Notes on a Minibinder for an Archaeal Ap4A Hydrolase

The surface to be covered lies mostly on strands, with a few loop residues at its edge. It is rich in lysine and arginine, has several exposed aromatic rings, and carries a couple of acidic side chains. It belongs to the target, the archaeal bis(5'-nucleosyl)-tetraphosphatase [asymmetrical], an enzyme that cleaves dinucleoside tetraphosphates; the chain shown may be one domain of it. The binder is a helical protein of 64 residues. Structures and outcomes alike are computed: they are a model's plausible predictions, and none has been tested by experiment.

Target sequence: MDKKTKFREETSSGVIIFHNDKYLLLQYSKGHWDFPKGHVEKNESLEETAVRETKEETNLDVEIIPEFKEEISYKFRDRDKKLIKKKVYFFAGKPLNDDVRLSFEHKSYGWFQYEKAIEKLTYKNAKKILEKAHKFILSLPYR
Starting binder sequence: QSAFTEEEIEEEIDRRLRVALEKYGLADAFYKGKGRLSDSEKDFIMYLQQQAEEQVAAIVAAAQ

Predicted structure:
């Protein structure tokens, strides 16, 4: 922890889901596109959070693909100008079922090939993480 | 060298953020703490803040 920086810390975890040469993206209520993810709860591992949030948001059971774990770190100012440091950890995963059922929070979803998924994602850091995940997946003997 | 003070830059960022938050119906939750912001809504607010910062940075750069 950086003792010289005043901030609150938040940690989230999610899964970049790959199926049939496509990635699952969710459209959230304000129209933005992202991966399934959410806050790490007390006594949860990062992987447990990622799987749980995916199930809650999409109804998909996912199998985590080993050896891919990447993080995004960024800072945000709340209404009082206090810094919040947020980390989001992303795993890569395969769906064990394909029956997507969105939670009420989401407007829609889509399965997109890499180039379209890059275009659809709202956040620049999400695009960078997808690039890393795509390179990793292409290196696997099974896709 | 800068045509704008740090305070002027921050005030314009704040103004643009407020306009954006009002457009998306997030201003009450953000400024007044009404309701609970989901993880996704917090990320979107961070995105709006970054956009406001980038917009103002572009104006400052153009004034050089």

In the starting model, the binder's third helix does most of the work. Its Asp39 and Asp43 pair with target lysines Lys86 and Lys37, Phe44 lies against target Lys30 and His32, and Met46 covers target Tyr74 and Phe76. Helix 1 adds Glu10 and Asp14, both paired with target Lys81. Helix 2 adds Leu26 on target Lys30 and Phe30 on target Phe76, Asp78 and Arg79. Each trial below mutates the parent, meaning the best design so far, and a mutation is carried forward only if the predicted result improves.

Trial 1. The mutations are Ser40 to Tyr and Phe44 to Leu, both in helix 3. In the parent, Ser40 touches target Tyr28 and hydrogen-bonds to His32, while Phe44 rests on target Lys30 and His32 and its backbone hydrogen-bonds to Tyr123. The pair is expected to hurt badly, and the parent stays. The model no longer places the binder with confidence, so no new contacts can be read. A likely factor is size: tyrosine is far bulkier than serine.

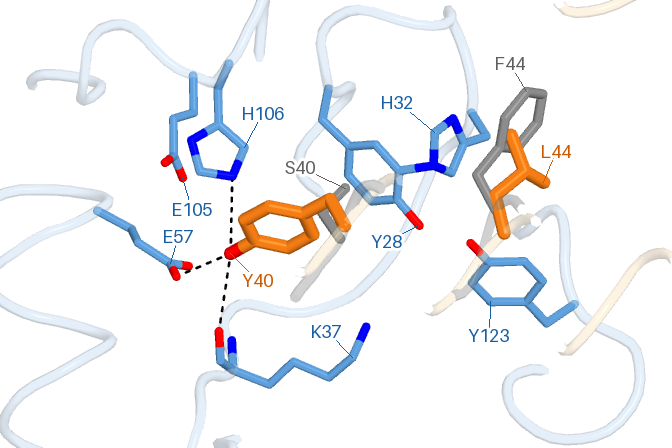
Ser40 to Tyr and Phe44 to Leu, old side chains gray and new ones orange, near target residues Tyr28, His32 and Tyr123 in blue. In every panel, a dashed line is a polar contact in that particular model; only those that persist from model to model count as bonds in the text.

Trial 2. Three mutations come together: Asp14 to Gln, Ser40 to Lys and Phe44 to Gln. Asp14 forms a salt bridge with target Lys81; Ser40 and Phe44 have the contacts just described. This too is expected to hurt badly, so the parent is kept. The predicted placement is again unreliable. Charge offers one inference: the set removes a negative charge facing a lysine and adds a positive one to a lysine-rich surface.

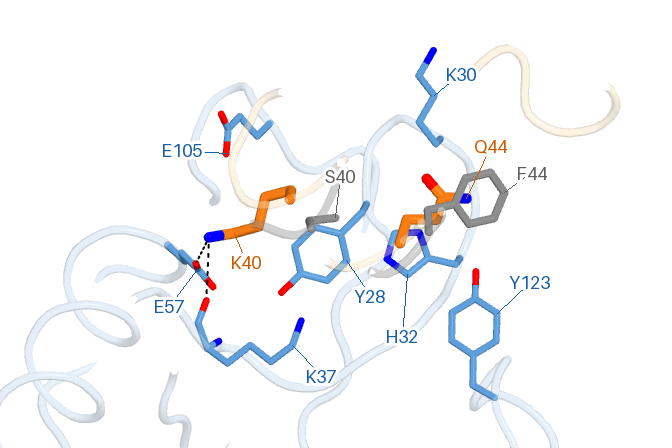
Ser40 to Lys and Phe44 to Gln, near target residues Tyr28, Lys30, His32 and Lys37.

Trial 3. Phe44 to Tyr is combined with Tyr47 to Leu and Gln49 to Arg. Tyr47 lies on target Thr122 and Tyr123, and Gln49 touches Phe76 and hydrogen-bonds to the backbone of Arg77. The combination is expected to hurt a great deal; the parent is unchanged. No dependable docked arrangement emerges, and the three effects cannot be separated. Arg49 may contribute by bringing a positive charge near target Arg77.

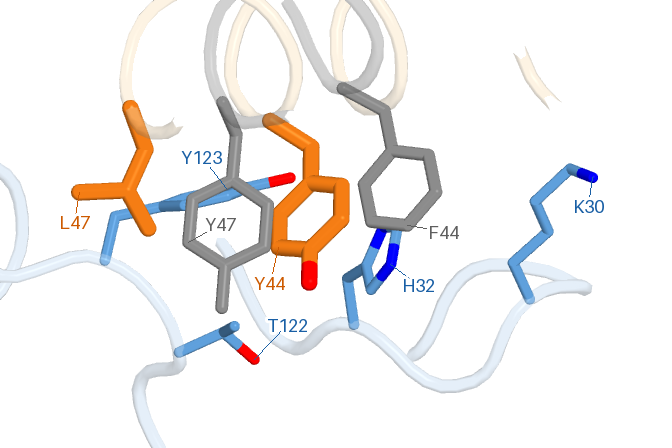
Phe44 to Tyr and Tyr47 to Leu, near target residues Lys30, His32, Thr122 and Tyr123.

Trial 4. Asp14 to Pro falls in helix 1 and Leu26 to Arg in helix 2. Asp14 pairs with target Lys81, and Leu26 lies against target Lys30. Together they are expected to hurt severely, and the parent remains. The model gives no trustworthy pose for the double mutant. Proline commonly disrupts a helix, which is a plausible cause, though Arg26 beside Lys30 could matter as well.

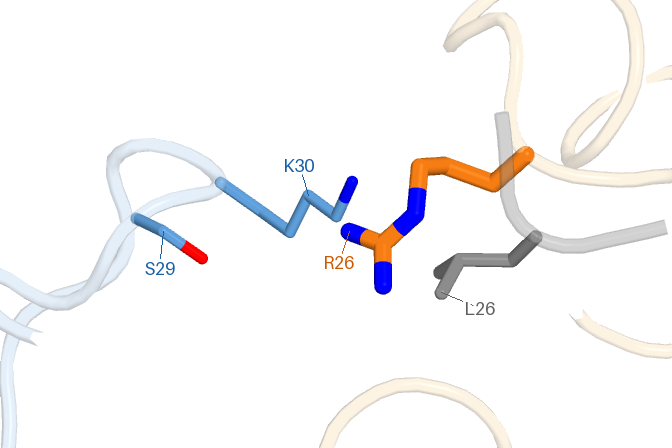
Leu26 to Arg, laid onto the earlier design's pose, near target residues Ser29 and Lys30.

Trial 5. The mutations are Glu10 to Leu, Leu26 to Trp and Phe44 to Ile. Glu10 forms a salt bridge with target Lys81, Leu26 covers Lys30, and Phe44 sits on Lys30 and His32. The outcome is expected to be much worse, so nothing is carried forward. Once more the binding pose is uncertain. The swap at position 44 gives up an aromatic ring for a smaller aliphatic chain, one possible reason among three changes.

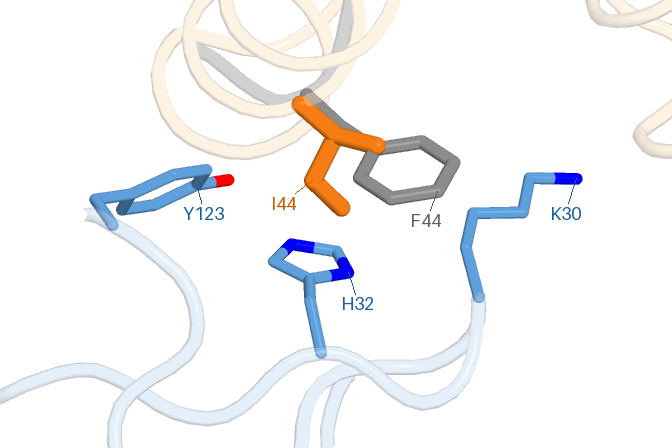
Phe44 to Ile, laid onto the earlier design's pose, near target residues Lys30, His32 and Tyr123.

Trial 6. Asp39 to Tyr is paired with Ser40 to Gln. Asp39 hydrogen-bonds to target Ser12, touches Gly38 and forms a salt bridge with Lys86, although it also lies near the like-charged Glu10 of the target. Ser40 contacts Tyr28 and His32. The pair is expected to hurt, and the parent stays. Tyr39 now rests on target His39, and Gln40 keeps Tyr28 but not the hydrogen bond to His32. Losing the negative charge opposite Lys86 probably counts.

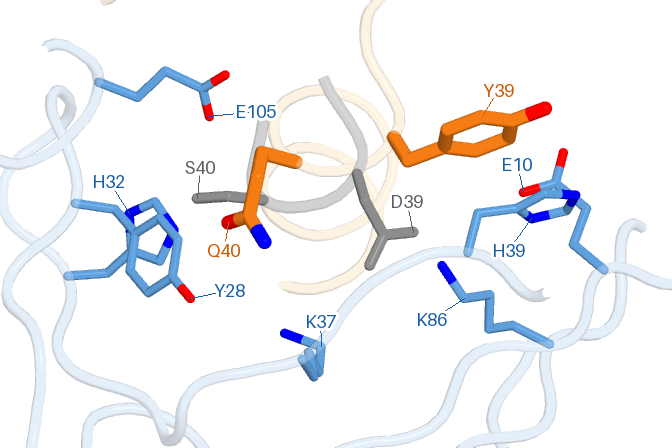
Asp39 to Tyr and Ser40 to Gln, near target residues Glu10, Tyr28, His32, His39 and Lys86.

Trial 7. Met46 to Ala and Tyr47 to His are neighbors in helix 3. Met46 lies on target Tyr74, Phe76 and Lys86; Tyr47 lies on Thr122 and Tyr123. The pair is expected to help, and both mutations pass into the new parent. Ala46 still meets Tyr74 and Phe76, and His47 keeps both of its predecessor's neighbors. Asp39, however, loses its contacts with Ser12 and Gly38. The contacts do not explain the gain; reduced bulk at position 46 is only a possibility.

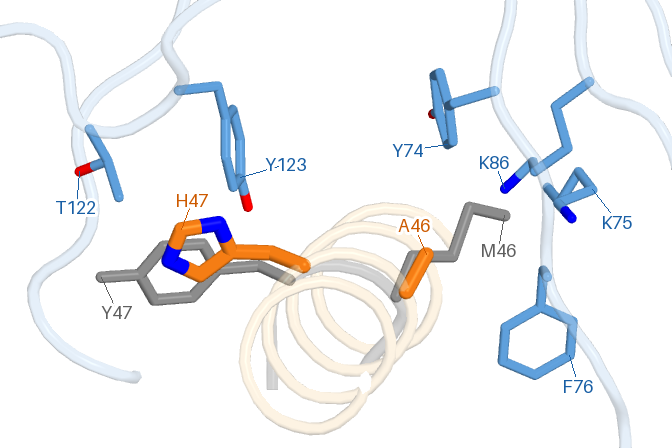
Met46 to Ala and Tyr47 to His, near target residues Tyr74, Phe76, Lys86, Thr122 and Tyr123.

Trial 8. Ser40 to Gly and Glu41 to Gln come next. Ser40 touches target Tyr28, and its backbone now hydrogen-bonds to His32; Glu41 makes only slight contact with Ser29 and Lys30. The result is expected to be far worse, and the parent is retained. Gly40 keeps just a faint contact with His32, and Gln41 has no lasting one. Asp39 and Lys42 do gain salt bridges, with Lys86 and Glu10 of the target. Glycine tends to loosen a helix, which may outweigh them.

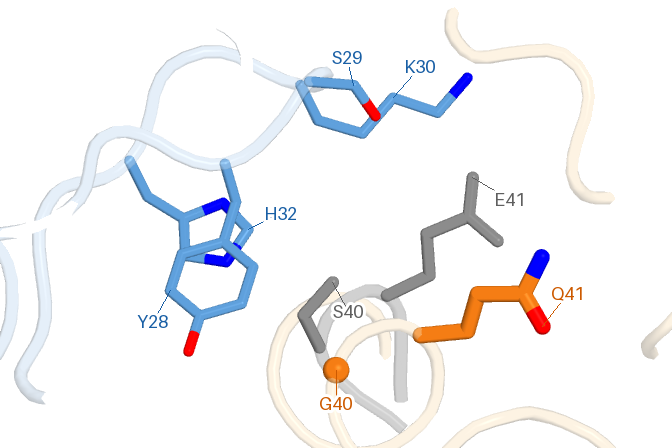
Ser40 to Gly and Glu41 to Gln, near target residues Tyr28, Ser29, Lys30 and His32.

Trial 9. The mutations are Phe44 to Leu and Ala46 to Val. Phe44 lies on target Lys30 and His32, and Ala46 on Tyr74 and Phe76. Together they are expected to hurt strongly, leaving the parent as it was. Yet Leu44 and Val46 touch the same target side chains as before, so the contact list does not account for the size of the loss. The missing aromatic ring at position 44 is a reasonable suspect.

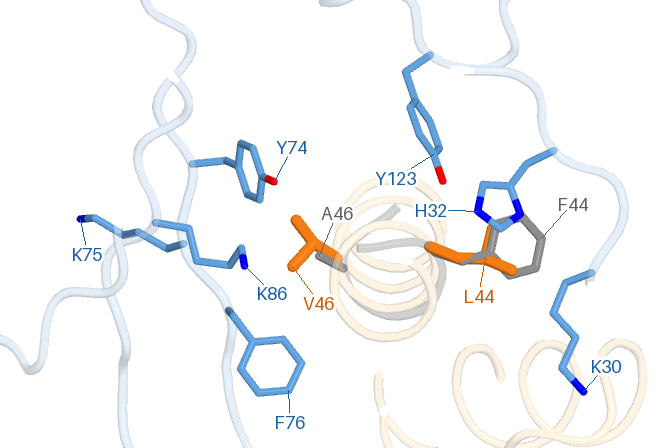
Phe44 to Leu and Ala46 to Val, near target residues Lys30, His32, Tyr74 and Phe76.

Trial 10. Lys32 to Ser, Glu41 to Asp and Ala46 to Met are made together. Lys32 only grazes target Arg79, Glu41 grazes Ser29 and Lys30, and Ala46 covers Tyr74 and Phe76. The set is expected to hurt, so the parent holds. Asp41 gains a salt bridge with Lys30, and Met46 meets the same two rings as Ala46. Tyr24 loses its backbone hydrogen bond to Lys30. The contacts leave the cause open, though Met46 does restore bulk at that site.

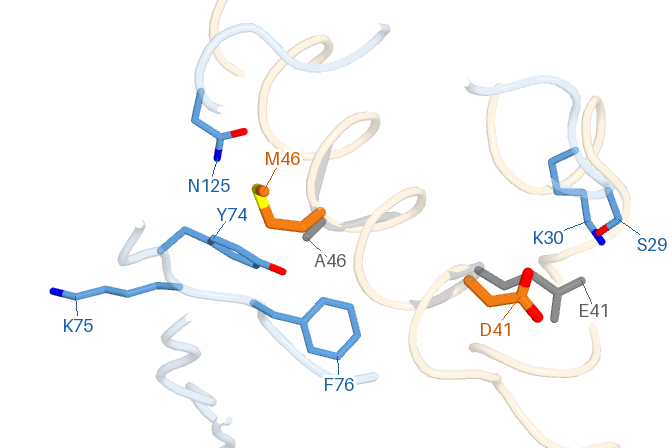
Ala46 to Met and Glu41 to Asp, near target residues Ser29, Lys30, Tyr74 and Phe76.

Trial 11. Gly33 to Ser and Lys34 to Phe lie in the loop before helix 3, and Gln50 to His lies within that helix. Gly33 barely meets target Arg79; the other two have no steady partner. The trio is expected to help, and all three mutations enter the new parent. Phe34 covers target Phe76, Asp78 and Ile84, while His50 touches Tyr74 and hydrogen-bonds to the backbone of Lys75. The new aromatic contact of Phe34 is a plausible source of the gain, but the trial does not isolate it.

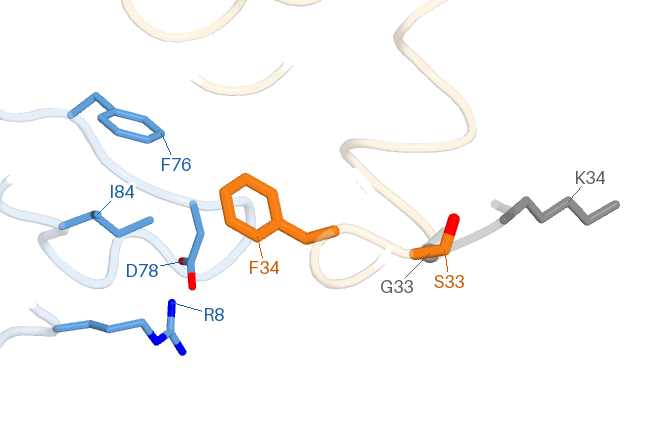
Lys34 to Phe and Gly33 to Ser, with the old binder laid onto the new pose, near target residues Phe76, Asp78 and Ile84.

Trial 12. Leu26 to Phe is joined by Asp43 to Pro. Leu26 lies on target Lys30. Asp43 pairs with Lys37 and Lys86 and hydrogen-bonds to Tyr74, but sits near the like-charged Asp34. The two are expected to hurt greatly, and the parent stays. Phe26 still covers Lys30, and Pro43 touches Tyr74 and Tyr123, but Phe44 loses both Lys30 and His32. A proline inside helix 3 could well disturb its neighbors.

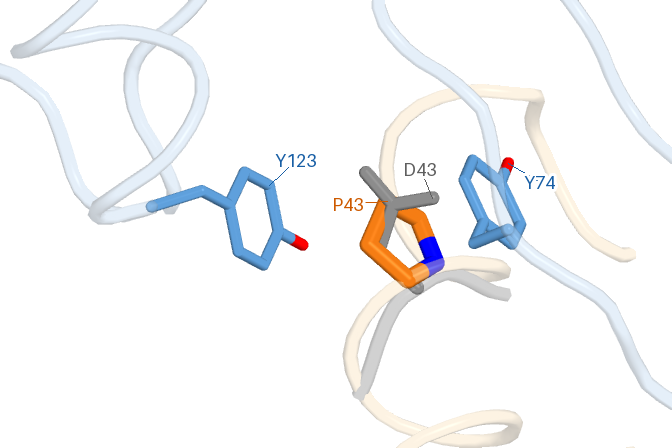
Asp43 to Pro, with the old binder laid onto the new pose, near target residues Tyr74 and Tyr123.

Trial 13. Lys42 to Tyr, Asp43 to Met and His50 to Asp are tried at once. Lys42 pairs with target Glu10 and touches Phe76; Asp43 and His50 have the partners already given. The set is expected to hurt, so none is kept. Tyr42 covers Phe76 and Ile84, Met43 covers Tyr74 and Tyr123, and Asp50 has no steady contact. Greasy contact is gained, but the salt bridges made by residues 42 and 43 are gone, a likely cost on so charged a surface.

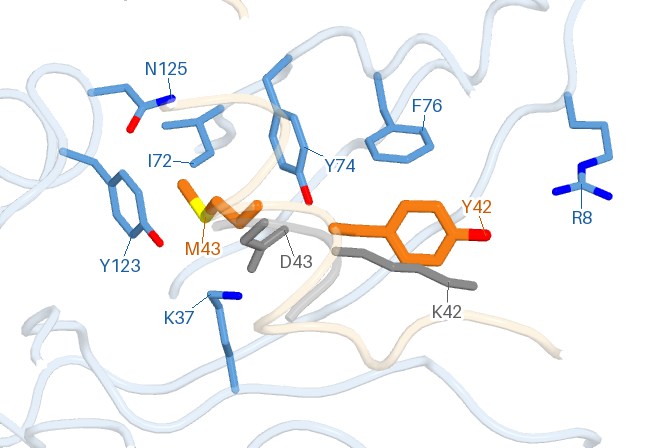
Asp43 to Met and Lys42 to Tyr, near target residues Lys37, Tyr74, Phe76 and Tyr123.

Trial 14. Phe34 to Leu and Gln49 to Leu are the mutations. Phe34 covers target Phe76, Asp78 and Ile84; Gln49 touches Phe76 and Arg77 and hydrogen-bonds to the backbone of Arg77. The double mutant is expected to fare far worse, and the parent is kept. Its pose cannot be trusted. Leucine at position 49 cannot make a side-chain hydrogen bond, which may contribute alongside the lost ring at position 34.

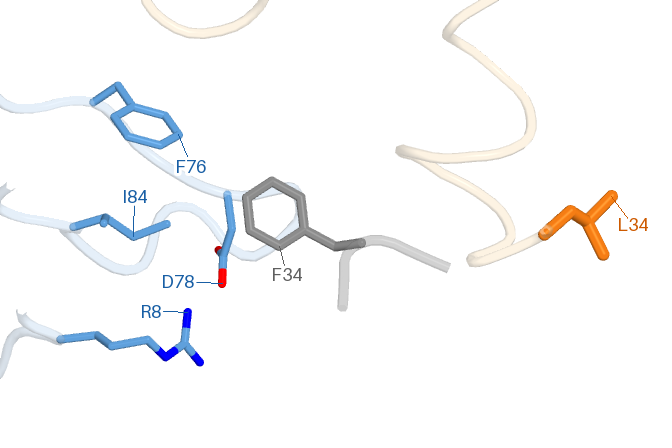
Phe34 to Leu, laid onto the earlier design's pose, near target residues Phe76, Asp78 and Ile84.

Trial 15. Lys42 to Arg is combined with Gln49 to Glu. Lys42 pairs with target Glu10 and lies on Phe76, and Gln49 has the contacts just listed. Little change is expected in either direction, so the parent stands. Arg42 keeps the salt bridge and the contact with Phe76, and Glu49 preserves all the contacts of Gln49. Arginine carries the same charge as lysine, which fits the near-neutral result.

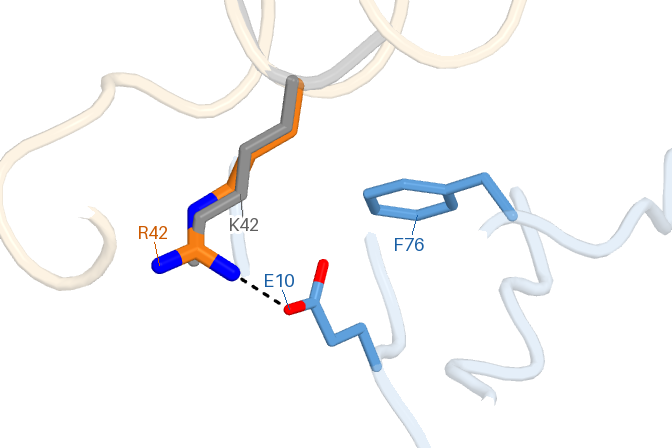
Lys42 to Arg, near target residues Glu10 and Phe76.

Trial 16. Phe30 to Glu, Ser40 to Lys and Asp43 to Ile span helices 2 and 3. Phe30 lies on target Asp78 and Arg79, Ser40 on Tyr28, and Asp43 pairs with Lys37 and Lys86. The set is expected to hurt badly, and the parent is unchanged. The model finds no secure placement. Isoleucine cannot replace the charged and polar links of Asp43, a probable part of the loss.

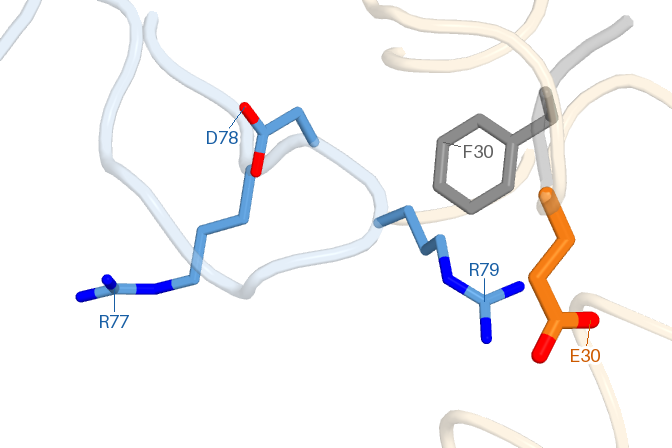
Phe30 to Glu, laid onto the earlier design's pose, near target residues Arg77, Asp78 and Arg79.

Trial 17. Lys42 to Arg returns, now with Asp43 to Thr. Lys42 pairs with target Glu10; Asp43 pairs with Lys37 and Lys86, hydrogen-bonds to Tyr74 and lies near Asp34. The pair is expected to help, and both mutations are carried forward. Arg42 keeps the link to Glu10, while Thr43 hydrogen-bonds to Lys37 and touches Tyr123. Since Arg42 made little difference in Trial 15, Thr43 is the likelier contributor, perhaps because it stays polar without placing a negative charge near Asp34.

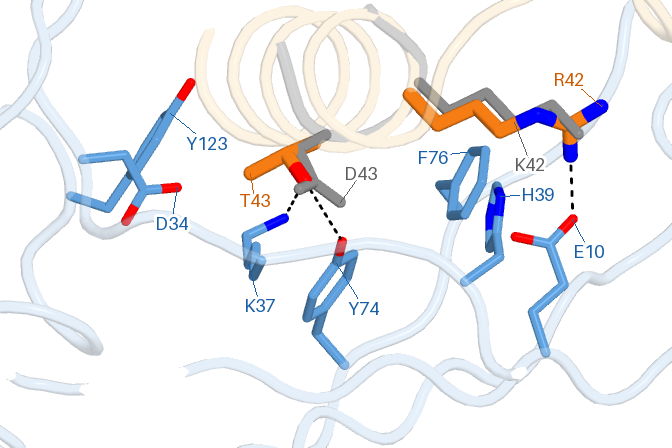
Asp43 to Thr and Lys42 to Arg, near target residues Glu10, Asp34, Lys37, Phe76 and Tyr123.

The parent after Trial 17 is the best design overall, and it is expected to be much better than the starting binder. It carries Ser33, Phe34, Arg42, Thr43, Ala46, His47 and His50.

Final binder sequence: QSAFTEEEIEEEIDRRLRVALEKYGLADAFYKSFGRLSDSERTFIAHLQHQAEEQVAAIVAAAQ

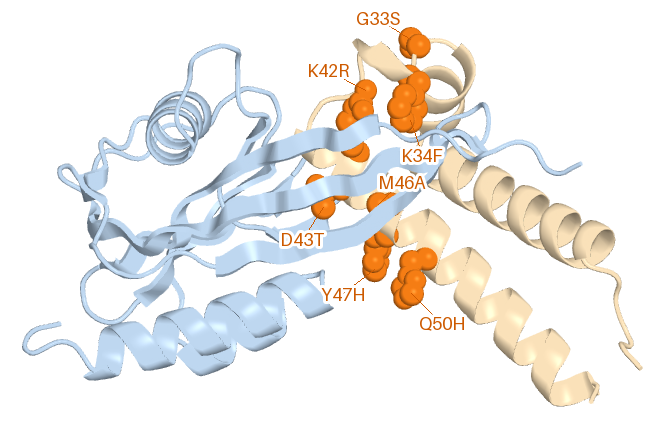
The whole final complex, with the target pale blue, the binder pale orange, and the side chains that differ from the start shown as orange spheres.

What does this target want from a binder? The predictions favor a third helix that mixes small, polar, charged and aromatic side chains, each in its place. Position 44 favors phenylalanine against target Lys30 and His32: leucine, isoleucine, glutamine and tyrosine all fare much worse, though always with other mutations. Position 40 favors serine beside Tyr28, since larger side chains and glycine all do worse in their combinations. At position 46, alanine appears in the better designs, and sets that bring in valine or methionine lose ground.

Charge needs matching. Asp39 suits target Lys86, and a positive side chain at position 42 suits target Glu10, with lysine and arginine nearly equivalent. Position 43 seems to want a small polar residue that can reach Lys37; threonine is favored over aspartate, while proline, methionine and isoleucine appear in losing sets. Position 49 appears to need a side chain able to hydrogen-bond to the backbone of Arg77, as glutamine and glutamate both do.

Around target Phe76, Asp78 and Ile84, an aromatic residue at position 34 looks useful, though it was never tested alone. Leu26 and Phe30 are best left in place, since every set that changes them is predicted to lose heavily. The clearest things to avoid are proline within the helices, extra positive charge facing the target's lysines and arginines, and greasy replacements that abandon a salt bridge or hydrogen bond.